# Substitutions in an antibody Fv against the PilZ domain of mannuronan synthase

The target was the PilZ domain of mannuronan synthase from Pseudomonas aeruginosa.

Target sequence: QRQFARVKLPARIRYIGANREGVDARLLDLSAGGFAFTASGAPIQPGDLYKGKLLFQVDSISFSLEVEFQVRSVDPASRRVGCEFQNLKPREVAALRYLIT

Starting Fv, numbered sequentially along each chain: VH: EVQLVQSGAEVKKPGASVKVSCKASGYTLTNLFMHWVRQAPGQGLEWIGYINFGSGDTTYRRKFQGRVTMTADTSTSTVYMELSSLRSEDTAVYYCAREYSPGRFSPTFTYWGQGTLVTVSS VL: DVQVTQSPSSLSASVGDRVTITCRSSQSYISISAKGDLSWYLHKPGKAPQLLIYEASNRESGVPDRFSGSGSGTDFTLTISSLQPEDFATYYCQQAFFPSYTFGQGTKVEIK

Modelled complex:
């Protein structure tokens, strides 16, 4: 069950995926609990765990956040991948929520 | 251990093109970002762009847009950088550099090729 | 375009000196994880550049303890606490925020 409102803003995720494939994708949406993006290339499936860098802009200021995330859903037709952050510190959740609202 | 081995020095005339290769030795690498950086005589390091080795997607610094093309051959673990319409100011040592950051989230150039001198002279 | 400016452009120093090089970026990049997005490289003629510091303050494996980095936002510093003969080189900072990977213009450290 999603606990945070999702917003649309200029954001990207960078991580090393399956088969050591580099992924650099624009986000479809972002919340304090997770994000979605469109997959390309590397295999990706629900349950996968990754470490990556979330990059976003608010008021022309660029922000980054190092994240761990779990893949929760993959739509094979659209290639939409839904992800949930894992182990974010309370400070990081608060900061992310504040910045993206 | 990954090593990056670049093709040999090139001498070109103005208006020509040059294609420099960068081969990862030790195994096939399919899923990394490969950057190109150059240094002209008496100048600092200048970032040119990168290619996502696995997908083939590229990003070029605006200065080089339209003159640079980067490609990857995953079967040989080799990336190529081609620079066209060469001028004397393109004389430089060209490096490939691998961005690889397990456990790091800042882009860092951990592995570098040995450099390829490209001389553009009439 | 992100501009990255190092200071000084060059300096002369003796073995054993403390050396400080600064790097300023025209655009602020804020890491919520409290890690900088700035790297420092050492470069000697005829050799490939060598990564010294990543994420503003972390030493790369094999880099001596005399090298340290600090800073955040737009202002960063590389410090060499006691300069050794092998440290005479040109130093570059790099502010890397996708998709821009701008190097500073370099700081040449020469023997006095």
């Amino acid at each position: 069950q999603r606990q945070f409102a999702r917003v649309k803003l200029p954001a990207r995720i960078r991580y090393i995926g399956a088969n050591r494939e580099g992924v650099d994708a624009r986000l479809l949406d972002l919340s304090a609990g997770g994000f979605a993006f469109t997959a390309s290339g590397a295999p990706i499936q629900p349950g996968d765990l990754y470490k990556g860098k979330l990059l976003f802009q608010v008021d022309s200021i660029s922000f980054s956040l190092e994240v761990e995330f779990q893949v929760r859903s993959v739509d094979p037709a659209s290639r939409r991948v839904g992800c949930e952050f894992q182990n974010l510190k309370p400070r990081e959740v608060a900061a992310l929520r504040y910045l993206i609202t | 251990e990954v090593q990056l081995v670049q093709s040999g020095a090139e001498v070109k005339k103005p208006g020509a093109s040059v294609k420099v290769s960068c081969k990862a030795s030790g195994y096939t690498l399919t899923n990394l970002f490969m950057h190109w950086v150059r240094q002209a005589p008496g100048q600092g390091l200048e970032w040119i762009g990168y290619i996502n080795f696995g997908s083939g997607d590229t990003t070029y610094r605006r200065k080089f847009q339209g003159r640079v093309t980067m490609t990857a051959d995953t079967s040989t673990s080799t990336v190529y950088m081609e620079l066209s319409s060469l001028r004397s100011e393109d004389t430089a040592v060209y490096y490939c550099a691998r961005e690889y950051s397990p456990g790091r989230f800042s882009p860092t150039f951990t592995y570098w090729g040995q450099g390829t001198l490209v001389t553009v002279s009439s | 375009d992100v501009q990255v400016t190092q200071s000084p452009s060059s300096l002369s120093a003796s073995v054993g000196d403390r050396v400080t090089i600064t790097c300023r970026s025209s655009q602020s990049y804020i890491s919520i994880s409290a890690k900088g997005d700035l790297s420092w490289y050492l470069h000697k003629p005829g050799k490939a550049p060598q990564l010294l510091i990543y994420e503003a303050s972390n030493r790369e494996s094999g880099v001596p303890d005399r090298f340290s980095g600090s800073g955040s936002g737009t202002d960063f510093t590389l410090t060499i606490s006691s300069l050794q003969p092998e440290d005479f080189a040109t130093y570059y900072c790099q502010q890397a925020f996708f998709p821009s990977y701008t190097f500073g213009q370099g700081t040449k450290v020469e023997i006095k």

All structures and outcomes described here were computed, not measured.

## 1. Heavy-chain Pro102Trp

With heavy-chain Pro102Trp, predicted affinity stayed about level with that of the starting design. The CDR-H3 proline had no stable target contact, whereas tryptophan rested against target Ile16. Nearby, heavy-chain Phe105 exchanged contact with target Lys53 for Val67. The substitution was not retained.

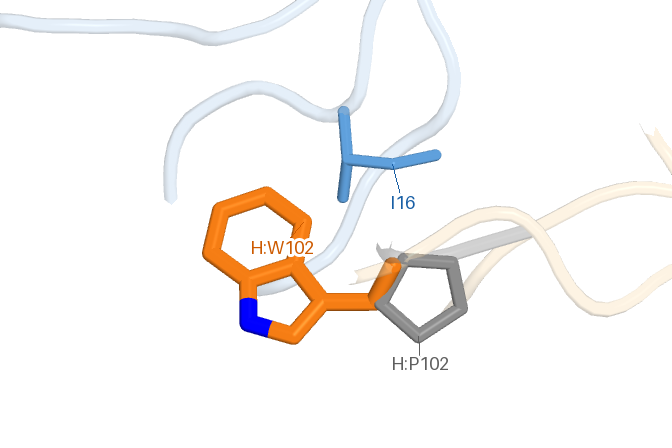
Heavy-chain Pro102Trp beside target Ile16, with the old side chain in gray, the new one in orange and the target in blue. In every panel, a dashed line is a polar contact in that particular model; the text follows the consensus of the predictions, so the two can differ.

## 2. Heavy-chain Tyr100Pro + Phe105Leu + light-chain Phe98Ala

The mutant bearing these substitutions was predicted to engage the target about as tightly as the starting design, which was kept. In CDR-H3, position 100 made no lasting contact as either residue, while Leu105 traded target Lys51 and Glu66 for Tyr15 and Ile16. In CDR-L3, alanine gave up most of the packing of Phe98 against target Arg12, Arg14, Asp24 and Leu55. Gains and losses may have cancelled.

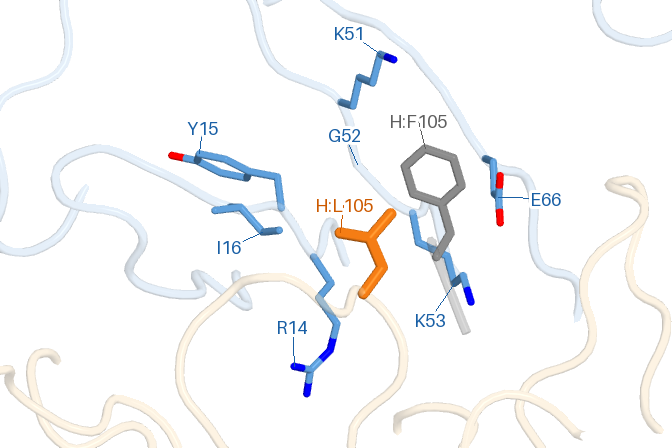
Heavy-chain Phe105Leu among target Tyr15, Ile16, Lys51, Gly52, Lys53 and Glu66.

## 3. Light-chain Ser33Asn

The light-chain Ser33Asn mutant showed stronger predicted binding and became the best design so far. Like serine, this CDR-L1 asparagine touched target Glu66 and hydrogen-bonded to its backbone. It also reached target Leu65 and bonded to Glu92, suggesting that the longer amide helped by bridging a strand and a helix. Light-chain Ser31 gained a hydrogen bond to target Ser64, while light-chain Lys35 lost its salt bridge to target Glu66.

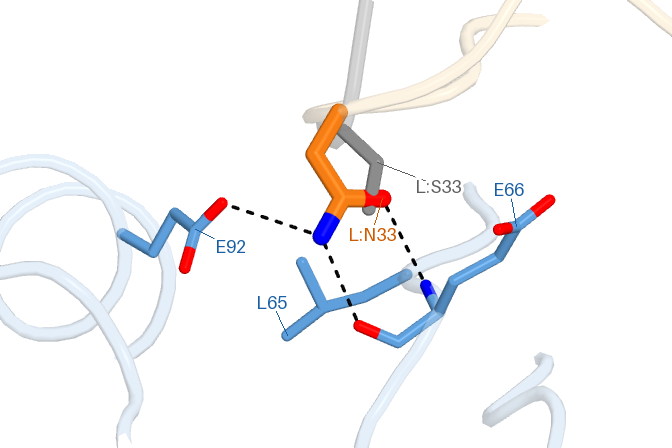
Light-chain Ser33Asn with target Leu65, Glu66 and Glu92.

## 4. Heavy-chain Thr30Glu + Asn52Gly + light-chain Tyr101Glu

With these substitutions included, the binder was expected to track the best design so far closely. In a shifted pose, CDR-H1 Glu30 formed a salt bridge and a backbone hydrogen bond with target Arg20, where threonine had made no stable contact. CDR-H2 position 52 lost a marginal contact with target Asp24, and CDR-L3 position 101 lost its hydrogen bond to target Arg14, perhaps offsetting the gain. The set was dropped.

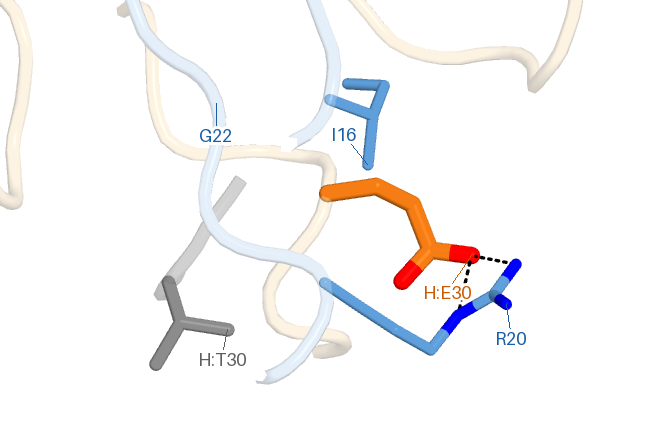
Heavy-chain Thr30Glu with target Ile16, Arg20 and Gly22, the previous binder superimposed on the new pose.

## 5. Heavy-chain Asp57Lys + light-chain Ala34Arg + Phe98Glu

This combination was assessed as a worse binder in the prediction and was discarded. The pose moved, and each new charge met a like charge. Previously unengaged, CDR-H2 position 57 now paired with target Asp24 but lay near Arg12. CDR-L1 Arg34 added a salt bridge to alanine's contact with target Glu66 but approached Lys53. Light-chain Glu98 lost the ring's contact with target Arg12 and sat near Asp24. Repulsion plausibly contributed, though no single substitution could be blamed.

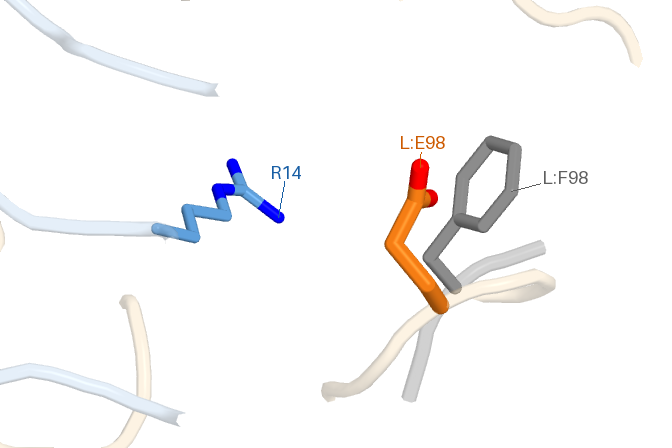
Light-chain Phe98Glu with target Arg14, the previous binder superimposed on the new pose.

## 6. Light-chain Asn33His

With light-chain Asn33His, predicted affinity fell far below that of the best design so far. The complex could not be modelled reliably, leaving the new contacts unknown. The bulkier ring may not have fitted beside target Leu65, Glu66 and Glu92, at a position that had accommodated serine and asparagine. Asparagine was kept.

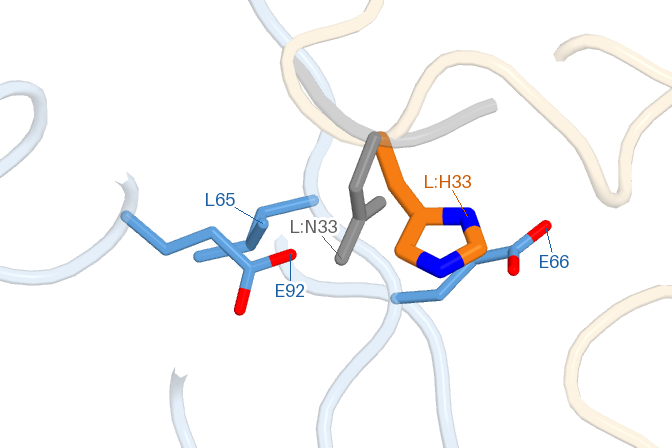
Light-chain Asn33His with target Leu65, Glu66 and Glu92.

## 7. Light-chain Phe97His

The binder bearing light-chain Phe97His was computed to hold the target about as tightly as the best design so far. The CDR-L3 phenylalanine had lain against target Leu55, Ser62 and Phe63, whereas the more polar histidine only grazed Leu55 and Ser64. A change of pose brought heavy-chain Thr30 and Leu32 against target Arg20, possibly compensating. Histidine was not adopted.

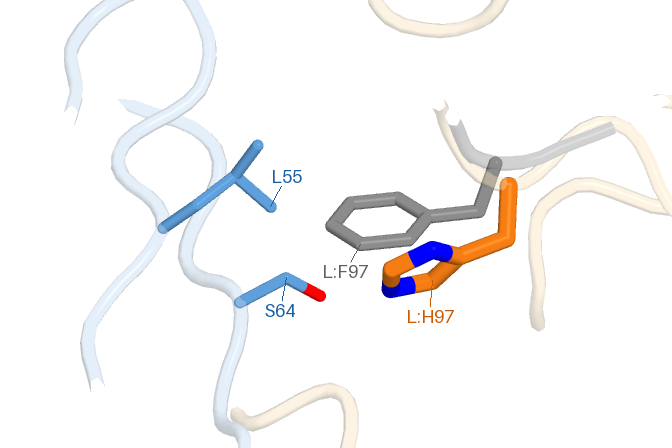
Light-chain Phe97His with target Leu55 and Ser64, the previous binder superimposed on the new pose.

## 8. Heavy-chain Phe33Asn + Pro107Phe + light-chain Ala96Leu

This mutant showed stronger predicted binding than the best design so far and replaced it. In CDR-H1, Asn33 hydrogen-bonded to target Asp24, a carboxylate that phenylalanine had merely touched. CDR-H3 Phe107 lay against target Arg14, which proline had scarcely reached. CDR-L3 Leu96 made a hydrophobic contact with target Leu55 that alanine had lacked. Each was chemically plausible as a gain, but their contributions were not separated.

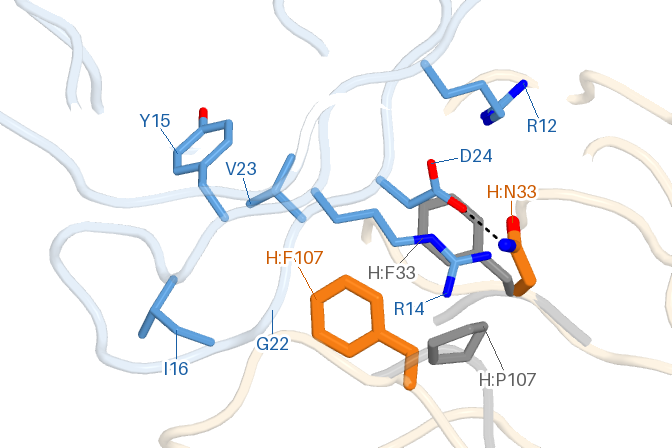
Heavy-chain Phe33Asn + Pro107Phe with target residues including Arg14, Gly22, Val23 and Asp24, the previous binder superimposed on the new pose.

## 9. Heavy-chain Asn31Lys + Asn33Lys + light-chain Phe98Thr

With these substitutions present, the binder was predicted to fall far short of the best design so far, and none was kept. The pose changed, and CDR-H1 Lys31 lost asparagine's contact with target Val23 and its backbone bond to Asp24. Heavy-chain Lys33 formed a salt bridge with target Asp24 but approached the positive Arg14. Light-chain Thr98 bonded to target Arg14 in place of broad packing across Pro10 to Arg12 and Leu55 to Gln57. Both lost contacts and repulsion may have mattered.

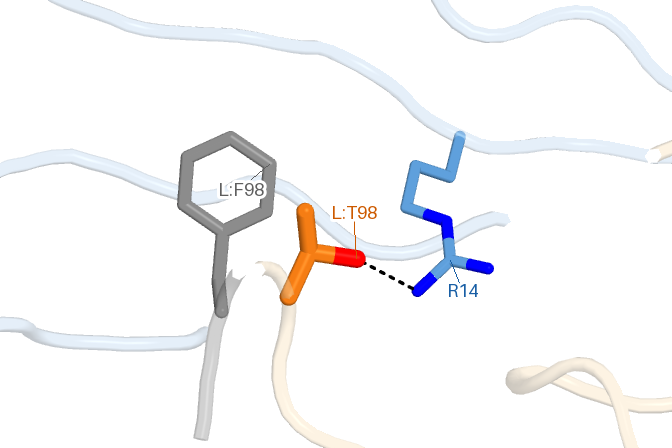
Light-chain Phe98Thr with target Arg14, the previous binder superimposed on the new pose.

## 10. Heavy-chain Arg104Leu + light-chain Glu55Gln + Phe98Ile

This set was classed as a probably neutral change in predicted binding and was not carried forward. CDR-H3 position 104 remained peripheral, brushing target Lys51 instead of Ile16. CDR-L2 Gln55 hydrogen-bonded to target Glu66, where glutamate had only skimmed Lys53. Light-chain Ile98 still covered target Leu55 to Gln57 but no longer Pro10 to Arg12. New heavy-chain contacts in the altered pose may have helped balance this loss.

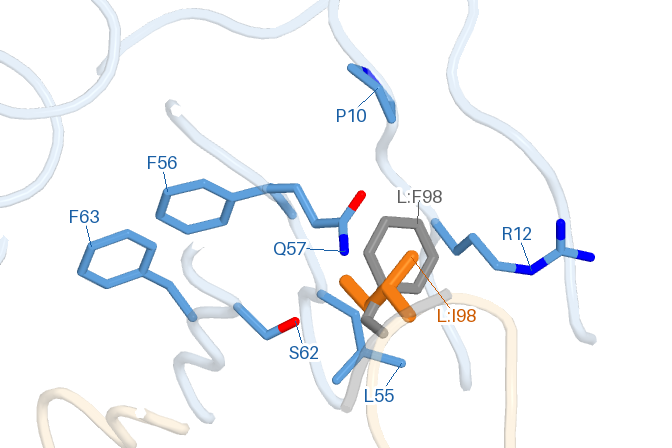
Light-chain Phe98Ile with target Pro10, Arg12, Leu55, Phe56 and Gln57.

## 11. Heavy-chain Asp57Glu

With heavy-chain Asp57Glu, predicted affinity decreased relative to the best design so far, so aspartate stayed. Both acids formed salt bridges with target Arg12 and Arg26, and glutamate added packing against Arg26, so the local contacts did not explain the decline. Farther away, heavy-chain Tyr27 lost contact with target Glu21, and light-chain Phe98 lost its packing against target Gln57.

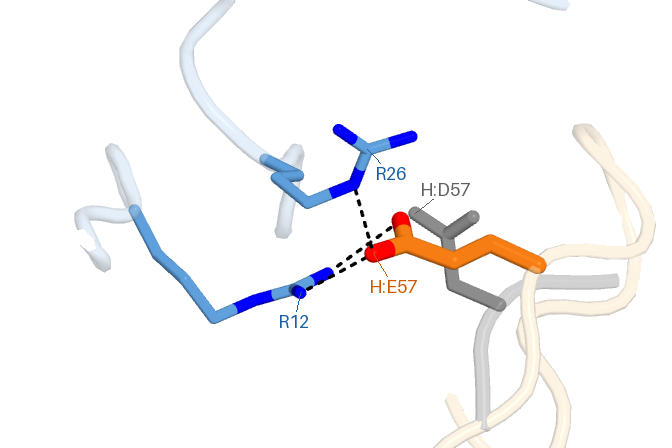
Heavy-chain Asp57Glu with target Arg12 and Arg26.

## 12. Heavy-chain Asp57Glu + Phe105Leu + light-chain Tyr29Phe

The mutant carrying these substitutions was modelled as binding about as tightly as the best design so far, which it did not replace. Heavy-chain Glu57 kept both salt bridges. Heavy-chain Leu105 left target Lys51 but added Arg14, Tyr15 and Ile16, while CDR-L1 Phe29 touched target Ser62 and Ser64 as tyrosine had. Because Asp57Glu alone had been unfavorable, the other two substitutions together apparently offset it.

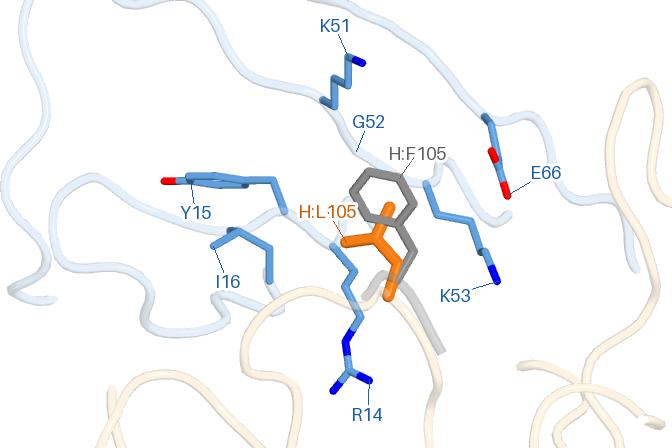
Heavy-chain Phe105Leu with target Arg14 to Ile16, Lys51 to Lys53 and Glu66.

## 13. Light-chain Phe98Val

The light-chain Phe98Val mutant was predicted, with some uncertainty, to bind more weakly than the best design so far. Valine preserved the backbone hydrogen bonds to target Gln57 and Ser62, but its packing shrank to Pro10 and Leu55. The smaller side chain presumably covered this patch less well, and phenylalanine was retained.

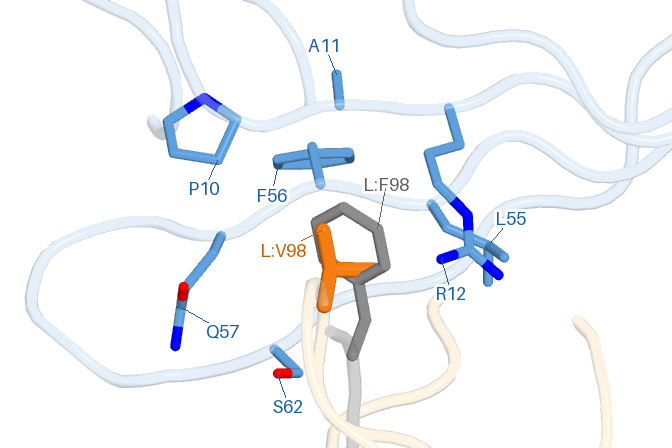
Light-chain Phe98Val with target Pro10 to Arg12, Leu55 to Gln57 and Ser62.

## 14. Heavy-chain Pro102Trp + Phe105Leu + light-chain Tyr29Ile

With these substitutions included, the mutant was predicted to outbind the best design so far by a large margin, and all were kept. Heavy-chain Trp102 spread over target Asn19, Arg20 and Glu21, where proline had only grazed Arg20, and neighboring heavy-chain Gly103 gained a backbone bond to that arginine. Heavy-chain Leu105 again reached target Tyr15 and Ile16, and light-chain Ile29 added a hydrophobic contact with target Phe63. Pro102Trp alone had been neutral in the starting design, so any benefit from it probably depended on accompanying or earlier substitutions.

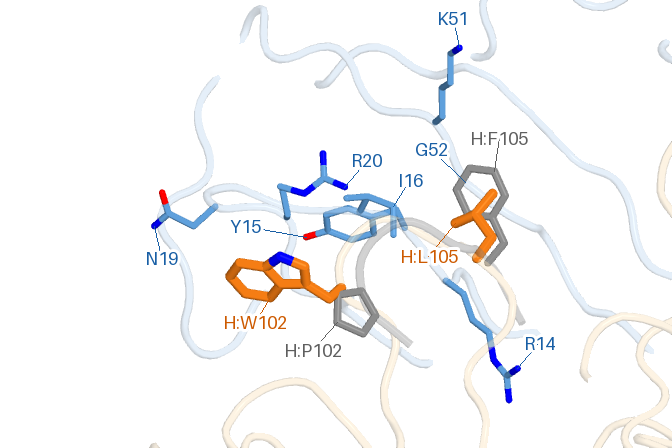
Heavy-chain Pro102Trp + Phe105Leu with target Tyr15, Ile16, Asn19, Arg20 and Gly52.

## Final design and predicted preferences of the target

Mutant 14 was the best overall, with far stronger predicted binding than the start and a confidently modelled interface. It carried heavy-chain Phe33Asn + Pro102Trp + Phe105Leu + Pro107Phe and light-chain Tyr29Ile + Ser33Asn + Ala96Leu.

Final sequence: VH: EVQLVQSGAEVKKPGASVKVSCKASGYTLTNLNMHWVRQAPGQGLEWIGYINFGSGDTTYRRKFQGRVTMTADTSTSTVYMELSSLRSEDTAVYYCAREYSWGRLSFTFTYWGQGTLVTVSS VL: DVQVTQSPSSLSASVGDRVTITCRSSQSIISINAKGDLSWYLHKPGKAPQLLIYEASNRESGVPDRFSGSGSGTDFTLTISSLQPEDFATYYCQQLFFPSYTFGQGTKVEIK

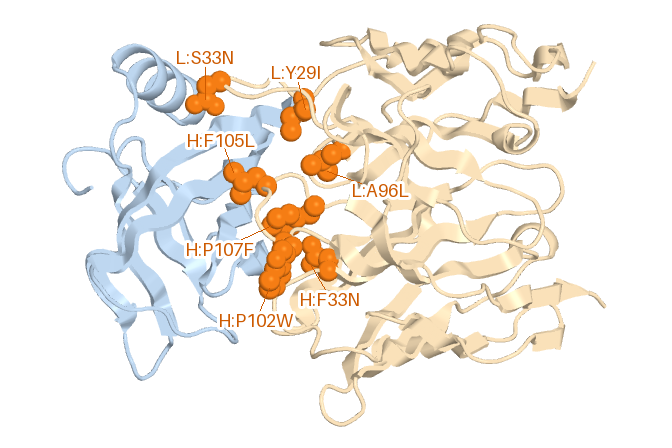
The final complex, with the target in pale blue, the binder in pale orange and side chains differing from the start as orange spheres.

In the light chain, the predictions favored backbone pairing of Ile30 and Ile32 with target Ser62 and Ser64, followed by a compact amide at position 33 linking target Glu66 and Glu92. That asparagine was the only gain isolated by a single substitution. Hydrophobic side chains at light-chain positions 29, 96 and 98 covered the surface around target Phe63 and Leu55. Phenylalanine appeared the safest choice at 98, although alanine and isoleucine were tolerated in combinations.

In the heavy chain, the favored combinations placed asparagines at 31 and 33 against target Asp24, and aspartate at 57 beside target Arg12 and Arg26. Aromatic rings at heavy-chain 102 and 107 and leucine at 105 lay along the target segment from Arg14 to Asp24.

The predictions argued against histidine at light-chain 33, glutamate alone at heavy-chain 57 and, less certainly, valine at light-chain 98. They also disfavored the combinations that put lysine at heavy-chain 33 or 57, where a salt bridge to target Asp24 came with a target arginine close by.